The target is the UPF0125 protein Lrub_2460 from Legionella. Its binding site spans a set of beta strands, the neighboring loops and part of a helix near the C-terminus.

Target sequence: MLFVIGPRPCMVNVEIIYMDDAGGVFHKKLTLPSGASVGDAVSQSQLYIQYPETQQLPLGIFSKPVTTATRLREGDRIEVYRPLTIDPKQKRRERAKHAGGRNRQRG

Starting design, an 82-residue minibinder: SEARQVARLREKLASGDLSASVVLTLARQLLLPESPWQQGIDIRDPRERHEAARRILREFGHEPAVRELIERILAAFDAEDQ

Computed backbone of the complex, before any changes:
């Protein structure tokens, strides 16, 4: 039974997405063996070759942090996160000032 | 810049190159740059993805480009949910 696996899947389908600073989007759909890791998906996608800057960026699945050792599940979407440039609380306060009446002429 | 990235997401959604759920995932990363350590959302779940989109609309909907993007995402989700 080379190609017929009963109700247990032998493969998982996942995807990877990344958007760079210019708005370029890397989006790959992948099929990997059951038991494959996030690291296996990253390698197969060629993400680090096409976008070398991503090698040091955090990874997540559905807004939860993961590592390259994390086991994939069917339908996982691997996300590549941008580096944080400021404290999220500080950024939220800065946007609140902007929304609250700041105009373009204020520096 | 953020404005350029929002415009690119609008283009990708309008052309169909990216699905609404992918576009929302990227918009969340762009506009809500809090650590990925926030409580996760399953973007495949209709209730969770609508709530996520509405959060962006509440916080950033005063910016016309963001409002238009999120409203288009929500319309796409509504069409998918029928």

The binder's first two helices lie against target Ile17, Met19 and Val25, while the long loop after helix 2 reaches target Phe62, Pro65 and Tyr81. All structures and effects on binding are computed, not measured, with each outcome reflecting a prediction model's assessment of the interface. Each variant is made from, and compared with, the best design so far, called the parent.

## Variant 1

Q: How does R44V, in the binder's long loop, fare?

A: It ranks worse. Arg44 rests against target Phe62, whereas valine makes no lasting contact. A long side chain can lie along an aromatic ring, and valine is probably too short to reach this one.

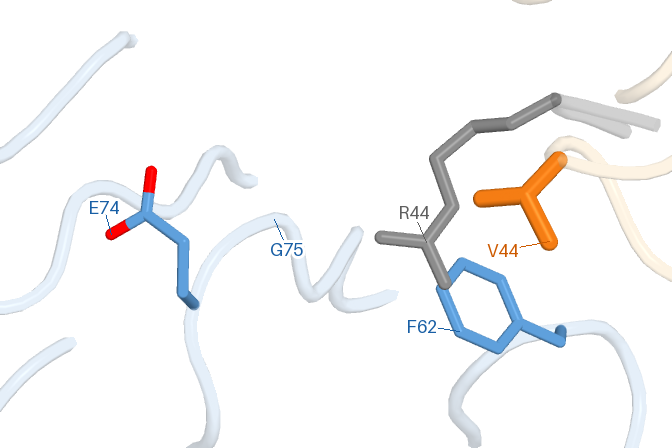
R44V beside target Phe62, with the old side chain in gray, the new one in orange and target residues in blue. Dashes in these pictures mark polar contacts in a single prediction; some don't hold up in repeat predictions, and the text doesn't count them.

## Variant 2

Q: What does V22T/E34D/W37P do?

A: It is computed to be strongly unfavorable. In helix 2, Thr22 still meets target Ile17 and adds a hydrogen bond to Arg77. In the loop, the shorter Asp34 loses the salt bridge to target Arg92, and Pro37 keeps target Pro65 but trades Pro58 for Tyr81. The loop losses may outweigh the new bond, though no mutation is tested alone.

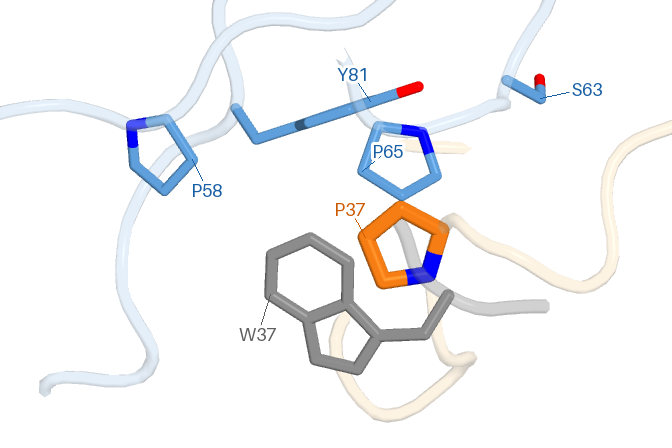
W37P with target Pro58, Ser63, Pro65 and Tyr81.

## Variant 3

Q: Where does L18Y/R28H/P33Y/R44Y rank?

A: Far lower, and the binder cannot be placed reliably. In the parent, Leu18 sits on target Val25 and His27, Arg28 hydrogen-bonds to target Ser63, and Pro33 and Arg44 meet target Lys91 and Phe62, respectively. Aromatic rings at all these points may be more than the interface can accommodate.

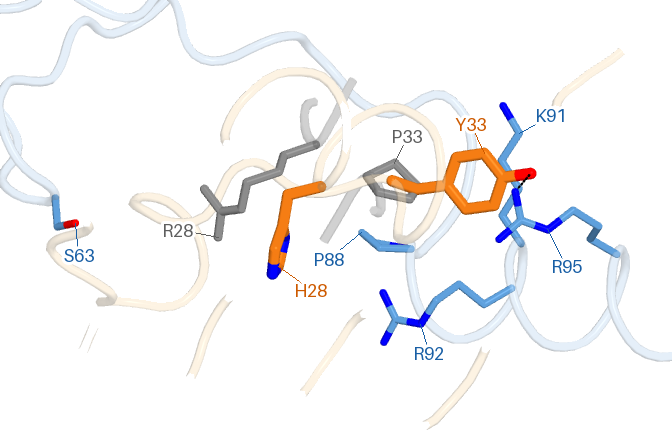
P33Y and R28H near target Ser63, Pro88 and Lys91.

## Variant 4

Q: Is R4Y/L9I/R44A/E63L expected to bind more strongly or more weakly?

A: It is expected to be a much weaker binder. Leu9 in helix 1 nestles against target Met19, which Ile9 only grazes, and Ala44 loses target Phe62, as valine does. Binder positions 4 and 63 have little contact before or after, so lost packing at 9 and 44 is the likelier cause.

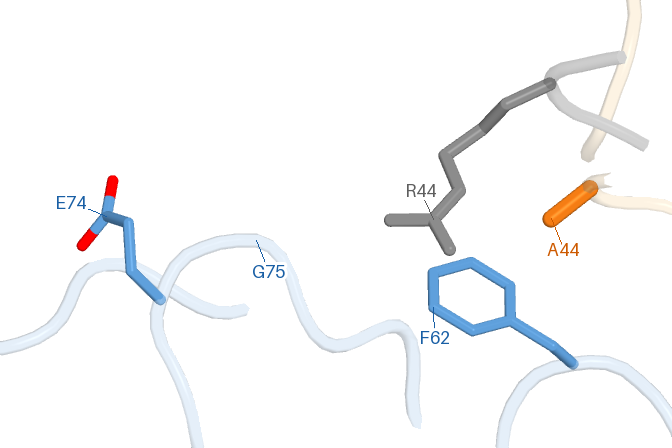
R44A with target Phe62, Glu74 and Gly75.

## Variant 5

Q: What is the effect of L9F alone, in helix 1?

A: The variant ranks far worse. Leucine fits against target Met19, but with phenylalanine no dependable binding arrangement emerges. Both residues are hydrophobic, which suggests that size and shape matter here and that the rigid ring lacks room.

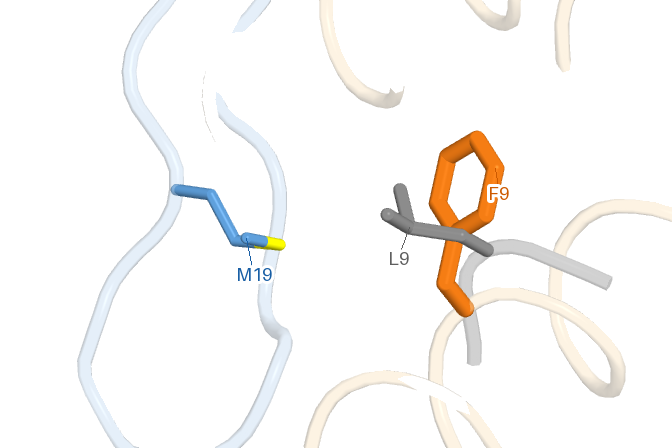
L9F beside target Met19, with the variant laid onto the parent's pose.

## Variant 6

Q: How does H62V, in the loop after helix 3, compare with the parent?

A: It ranks about the same and is not kept. His62 only brushes target Ala99, and valine has no persistent partner, as befits a position at the fringe of the interface.

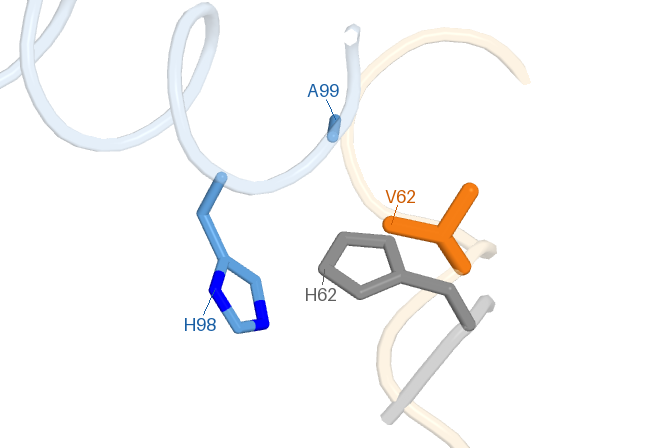
H62V near target His98 and Ala99.

## Variant 7

Q: What follows from L18S/T25H/I41V/F60W?

A: The set is computed to be very unfavorable, and the binder's placement becomes uncertain. The parent's Thr25 lies against target Ile17 and Glu79 and hydrogen-bonds to Arg77, a spot histidine may crowd. Ser18 also removes the hydrophobic side chain covering target Val25. Neither effect can be separated from those at binder positions 41 and 60.

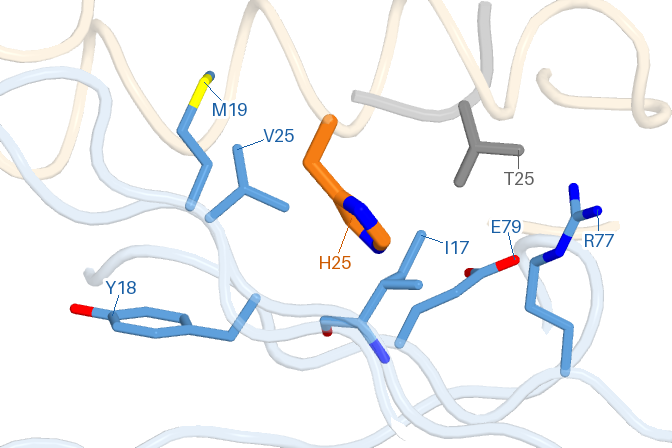
T25H among target Ile17, Arg77 and Glu79, with the variant laid onto the parent's pose.

## Variant 8

Q: How does F60R, in helix 3, fare?

A: It ranks better and becomes the parent. Phe60 leans on target Arg95, whereas Arg60 has no stable target contact. Elsewhere, binder Thr25 gains packing against target Arg77. The contacts do not readily explain the improvement, but they suggest that the one with Arg95 is dispensable.

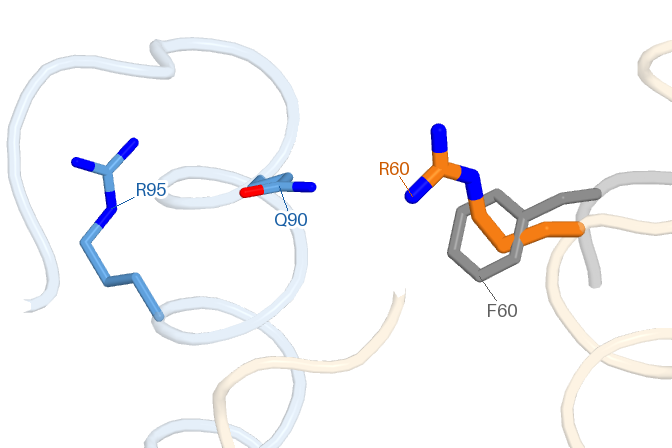
F60R with target Gln90 and Arg95.

## Variant 9

Q: What does Q5Y/L18I/P33I/G40L do to this parent?

A: The variant ranks far lower, with no trustworthy model of the complex. In the parent, Gln5 in helix 1 touches target Met19 and Asp21 and hydrogen-bonds to the Asp20 backbone. Tyrosine may not reproduce that fit, although the reshaped residue 18 or the loss of the loop's proline and glycine could also be responsible.

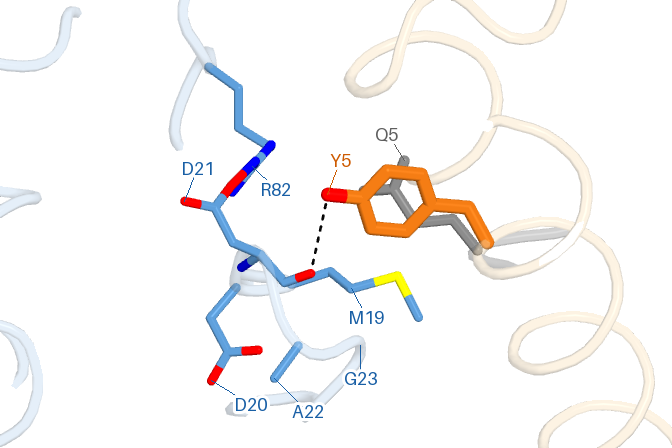
Q5Y near target Met19, Asp20 and Asp21.

## Variant 10

Q: Is R4M/Q5H/R8F/G40Y favorable or unfavorable?

A: It is computed to be highly unfavorable. His5 bonds to the target backbone at Gly23 instead of Asp20, Phe8 shifts from target Gly23 to Val25, and Met4 has no steady partner. Tyr40 adds packing along target Ser63 to Pro65, but binder Ile41 loses its backbone bond to target Phe62. The new rings may gain their contacts by displacing existing ones.

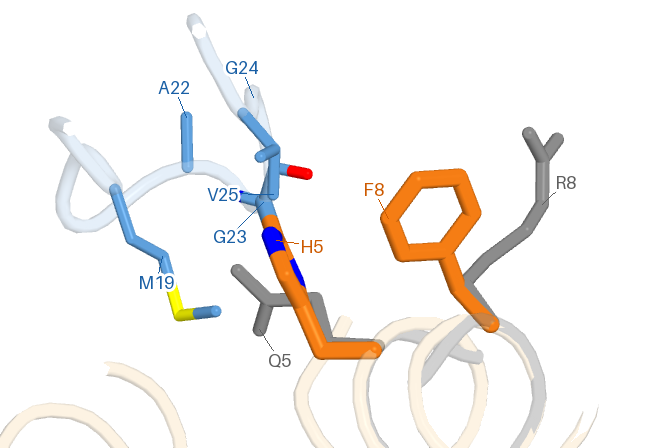
Q5H and R8F with target Met19, Gly23 and Val25, the parent being laid onto the new pose.

## Variant 11

Q: Where does V22Q/W37L/Q39V rank?

A: Higher, and all three mutations are carried forward. Gln22 keeps valine's packing against target Ile17 and Arg77 while its amide hydrogen-bonds to Glu15 and His27. Leu37 gives up target Pro58 for Ser63 but retains Lys64, Pro65 and Tyr81, and binder residue 39 remains peripheral. The added hydrogen bonds may help, but no single mutation can be credited.

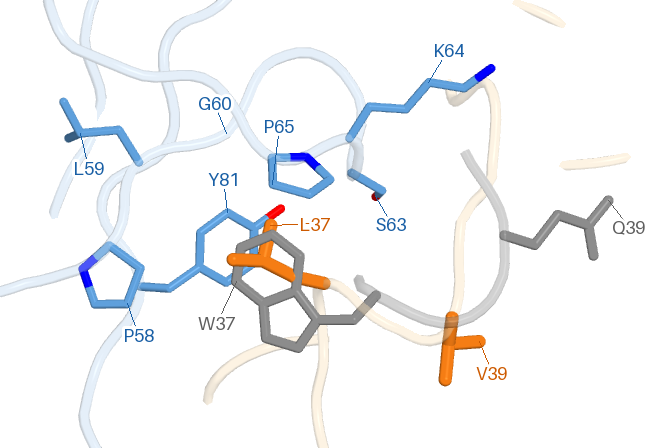
W37L and Q39V with target Pro58, Ser63, Pro65 and Tyr81.

## Variant 12

Q: What is predicted for I43E, in the long loop?

A: It is expected to be a weaker binder. Like isoleucine, Glu43 lies against target Phe62, and it adds a hydrogen bond to Ser63 and a salt bridge with Arg77. However, its negative charge sits close to target Glu79, and binder Ser21 loses its backbone bond to Arg77. Repulsion and the cost of stripping water from a carboxylate plausibly outweigh the gains.

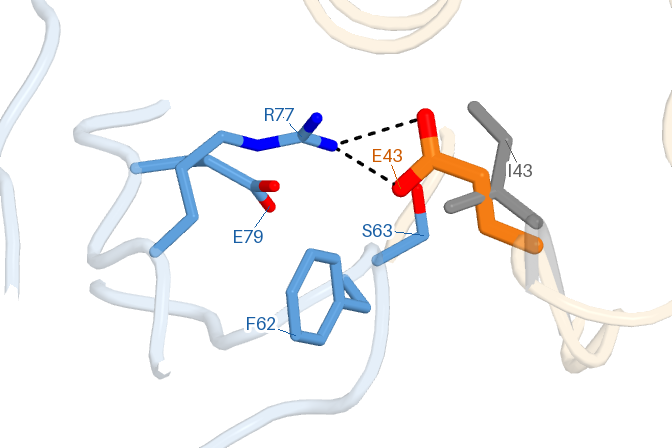
I43E among target Phe62, Ser63, Arg77 and Glu79, with the parent laid onto the new pose.

## Variant 13

Q: How does R8A/L18G/R28V/I43E compare with the parent?

A: It ranks much worse. Glu43 again pairs with target Arg77 near Glu79, now without the Phe62 contact. Gly18 loses target Ile17 and His27, Val28 loses the bond to target Ser63, and Ala8 still touches target Gly23 but no longer bonds to it. These losses probably add to the penalty seen for I43E alone.

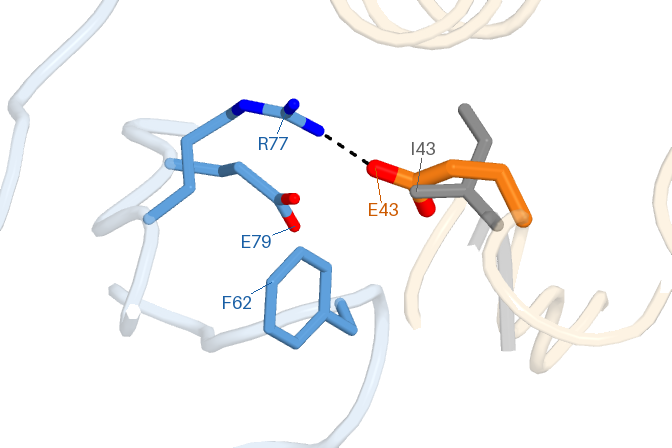
I43E with target Phe62, Arg77 and Glu79.

## Variant 14

Q: What is the effect of Q22V/L30A/L37W?

A: The combination is computed to be unfavorable. Val22 cannot make glutamine's hydrogen bonds to target Glu15 and His27, and Ala30, in helix 2, scarcely reaches target Met19, where leucine packs. Trp37 regains target Pro58 but leaves Ser63 and Lys64, which apparently does not compensate.

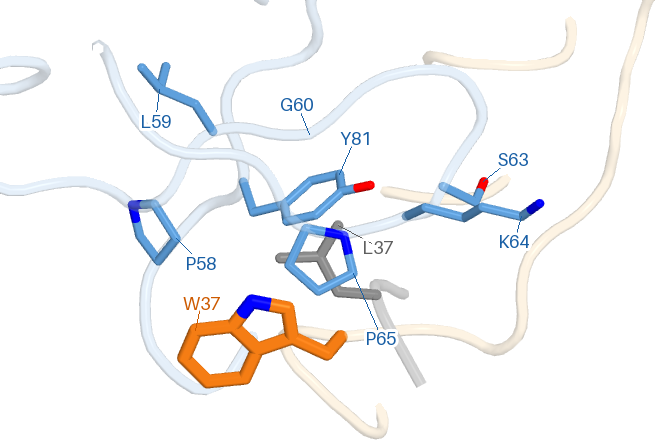
L37W with target Pro58, Ser63, Lys64, Pro65 and Tyr81.

## Variant 15

Q: How does Q22V/L30A/S35P/L37W fare?

A: It is expected to be a stronger binder and becomes the parent. Only S35P separates it from variant 14, so proline makes the difference in this background. Like serine, Pro35 merely skims target Leu84, but Trp37 now lies against Leu84 as well as target Pro58, Pro65 and Tyr81. Val22 meets target Ile17 and Arg77, while Ala30 stays marginal. Proline restricts the backbone and may shape the loop so that the tryptophan seats more fully.

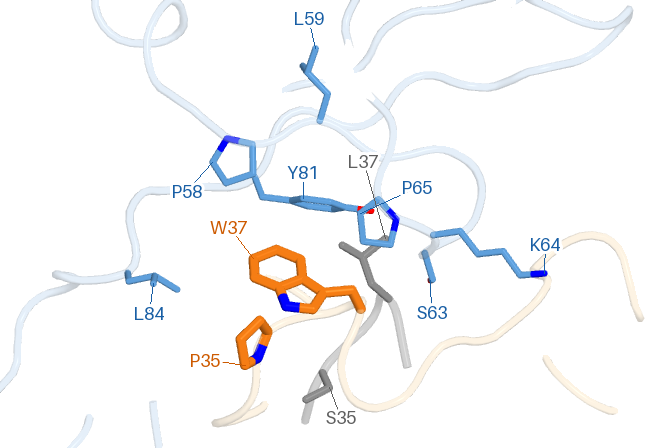
L37W and S35P with target Pro58, Pro65, Tyr81 and Leu84.

## Variant 16

Q: Where does R28K/Q29Y/R60V rank?

A: Far lower than the parent. Lys28 preserves the bond to target Ser63, and Tyr29 keeps target Tyr81 while adding hydrogen bonds to Glu79 and, through its backbone, Arg82. Val60 restores packing against target Arg95. These gains do not explain the drop, though removing the favorable Arg60 may contribute.

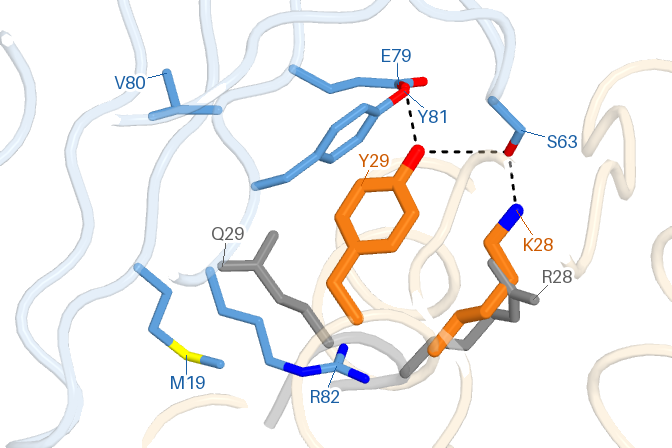
Q29Y and R28K with target Ser63, Glu79, Tyr81 and Arg82.

## Variant 17

Q: What does P36V/R44L/R60M do?

A: It is computed to be strongly unfavorable. Pro36 rests on target Tyr81, which Val36 hardly reaches, and binder Ile41 loses its backbone bond to target Ser63. Leu44 maintains contact with target Phe62, and Met60 settles against target Arg95. A looser loop and the loss of Arg60 are both plausible causes.

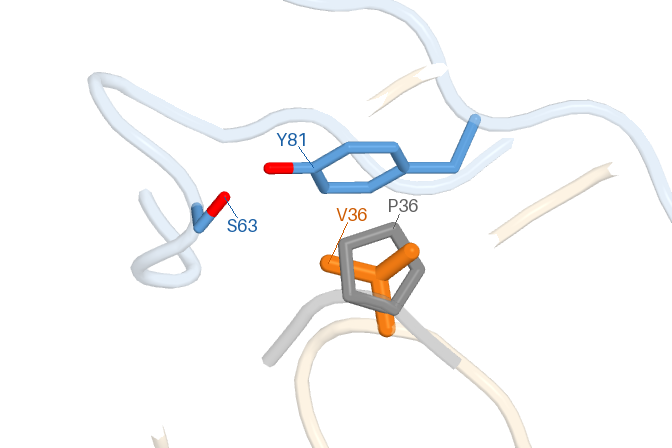
P36V beside target Ser63 and Tyr81.

## The resulting design

Variant 15 is the best overall and ranks far better than the start, with a confidently predicted interface. Its net mutations are L30A/S35P/Q39V/F60R, since positions 22 and 37 return to their starting residues.

Final sequence: SEARQVARLREKLASGDLSASVVLTLARQALLPEPPWQVGIDIRDPRERHEAARRILRERGHEPAVRELIERILAAFDAEDQ

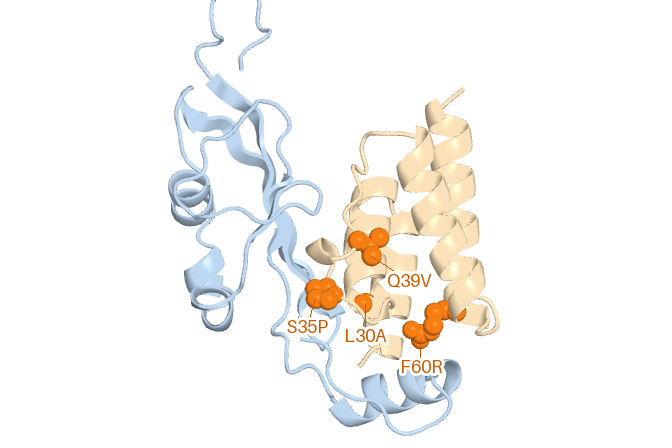
The final complex, with the target in pale blue, the binder in pale orange and side chains that differ from the start as orange spheres.

## What the predictions favor

Over the target's strands, the predictions favor modestly sized, mostly aliphatic side chains. Binder Leu9, Leu18, Val22, Thr25 and Leu26 cover target Ile17, Met19, Val25 and His27, and glutamine is also accommodated at position 22. Around that patch, polar Gln5, Ser21 and Arg28 on the binder hydrogen-bond to the target's Asp20 backbone, Arg77 and Ser63, respectively.

In the binder's long loop, the preferred arrangement has Pro35 and Pro36 leading into Trp37, which lies against target Pro58, Pro65, Tyr81 and Leu84. A hydrophobic Ile43 and a long Arg44 meet target Phe62. At binder position 60, arginine is preferred to phenylalanine despite making no lasting contact.

The predictions argue against phenylalanine at binder position 9, a short side chain at 44, and a negative charge at 43 beside target Glu79. Every variant that replaces Leu18 or Arg60 also ranks far lower, though always alongside other mutations. Extra contacts alone are a poor guide, and the predictions tend to disfavor adding several bulky residues at once.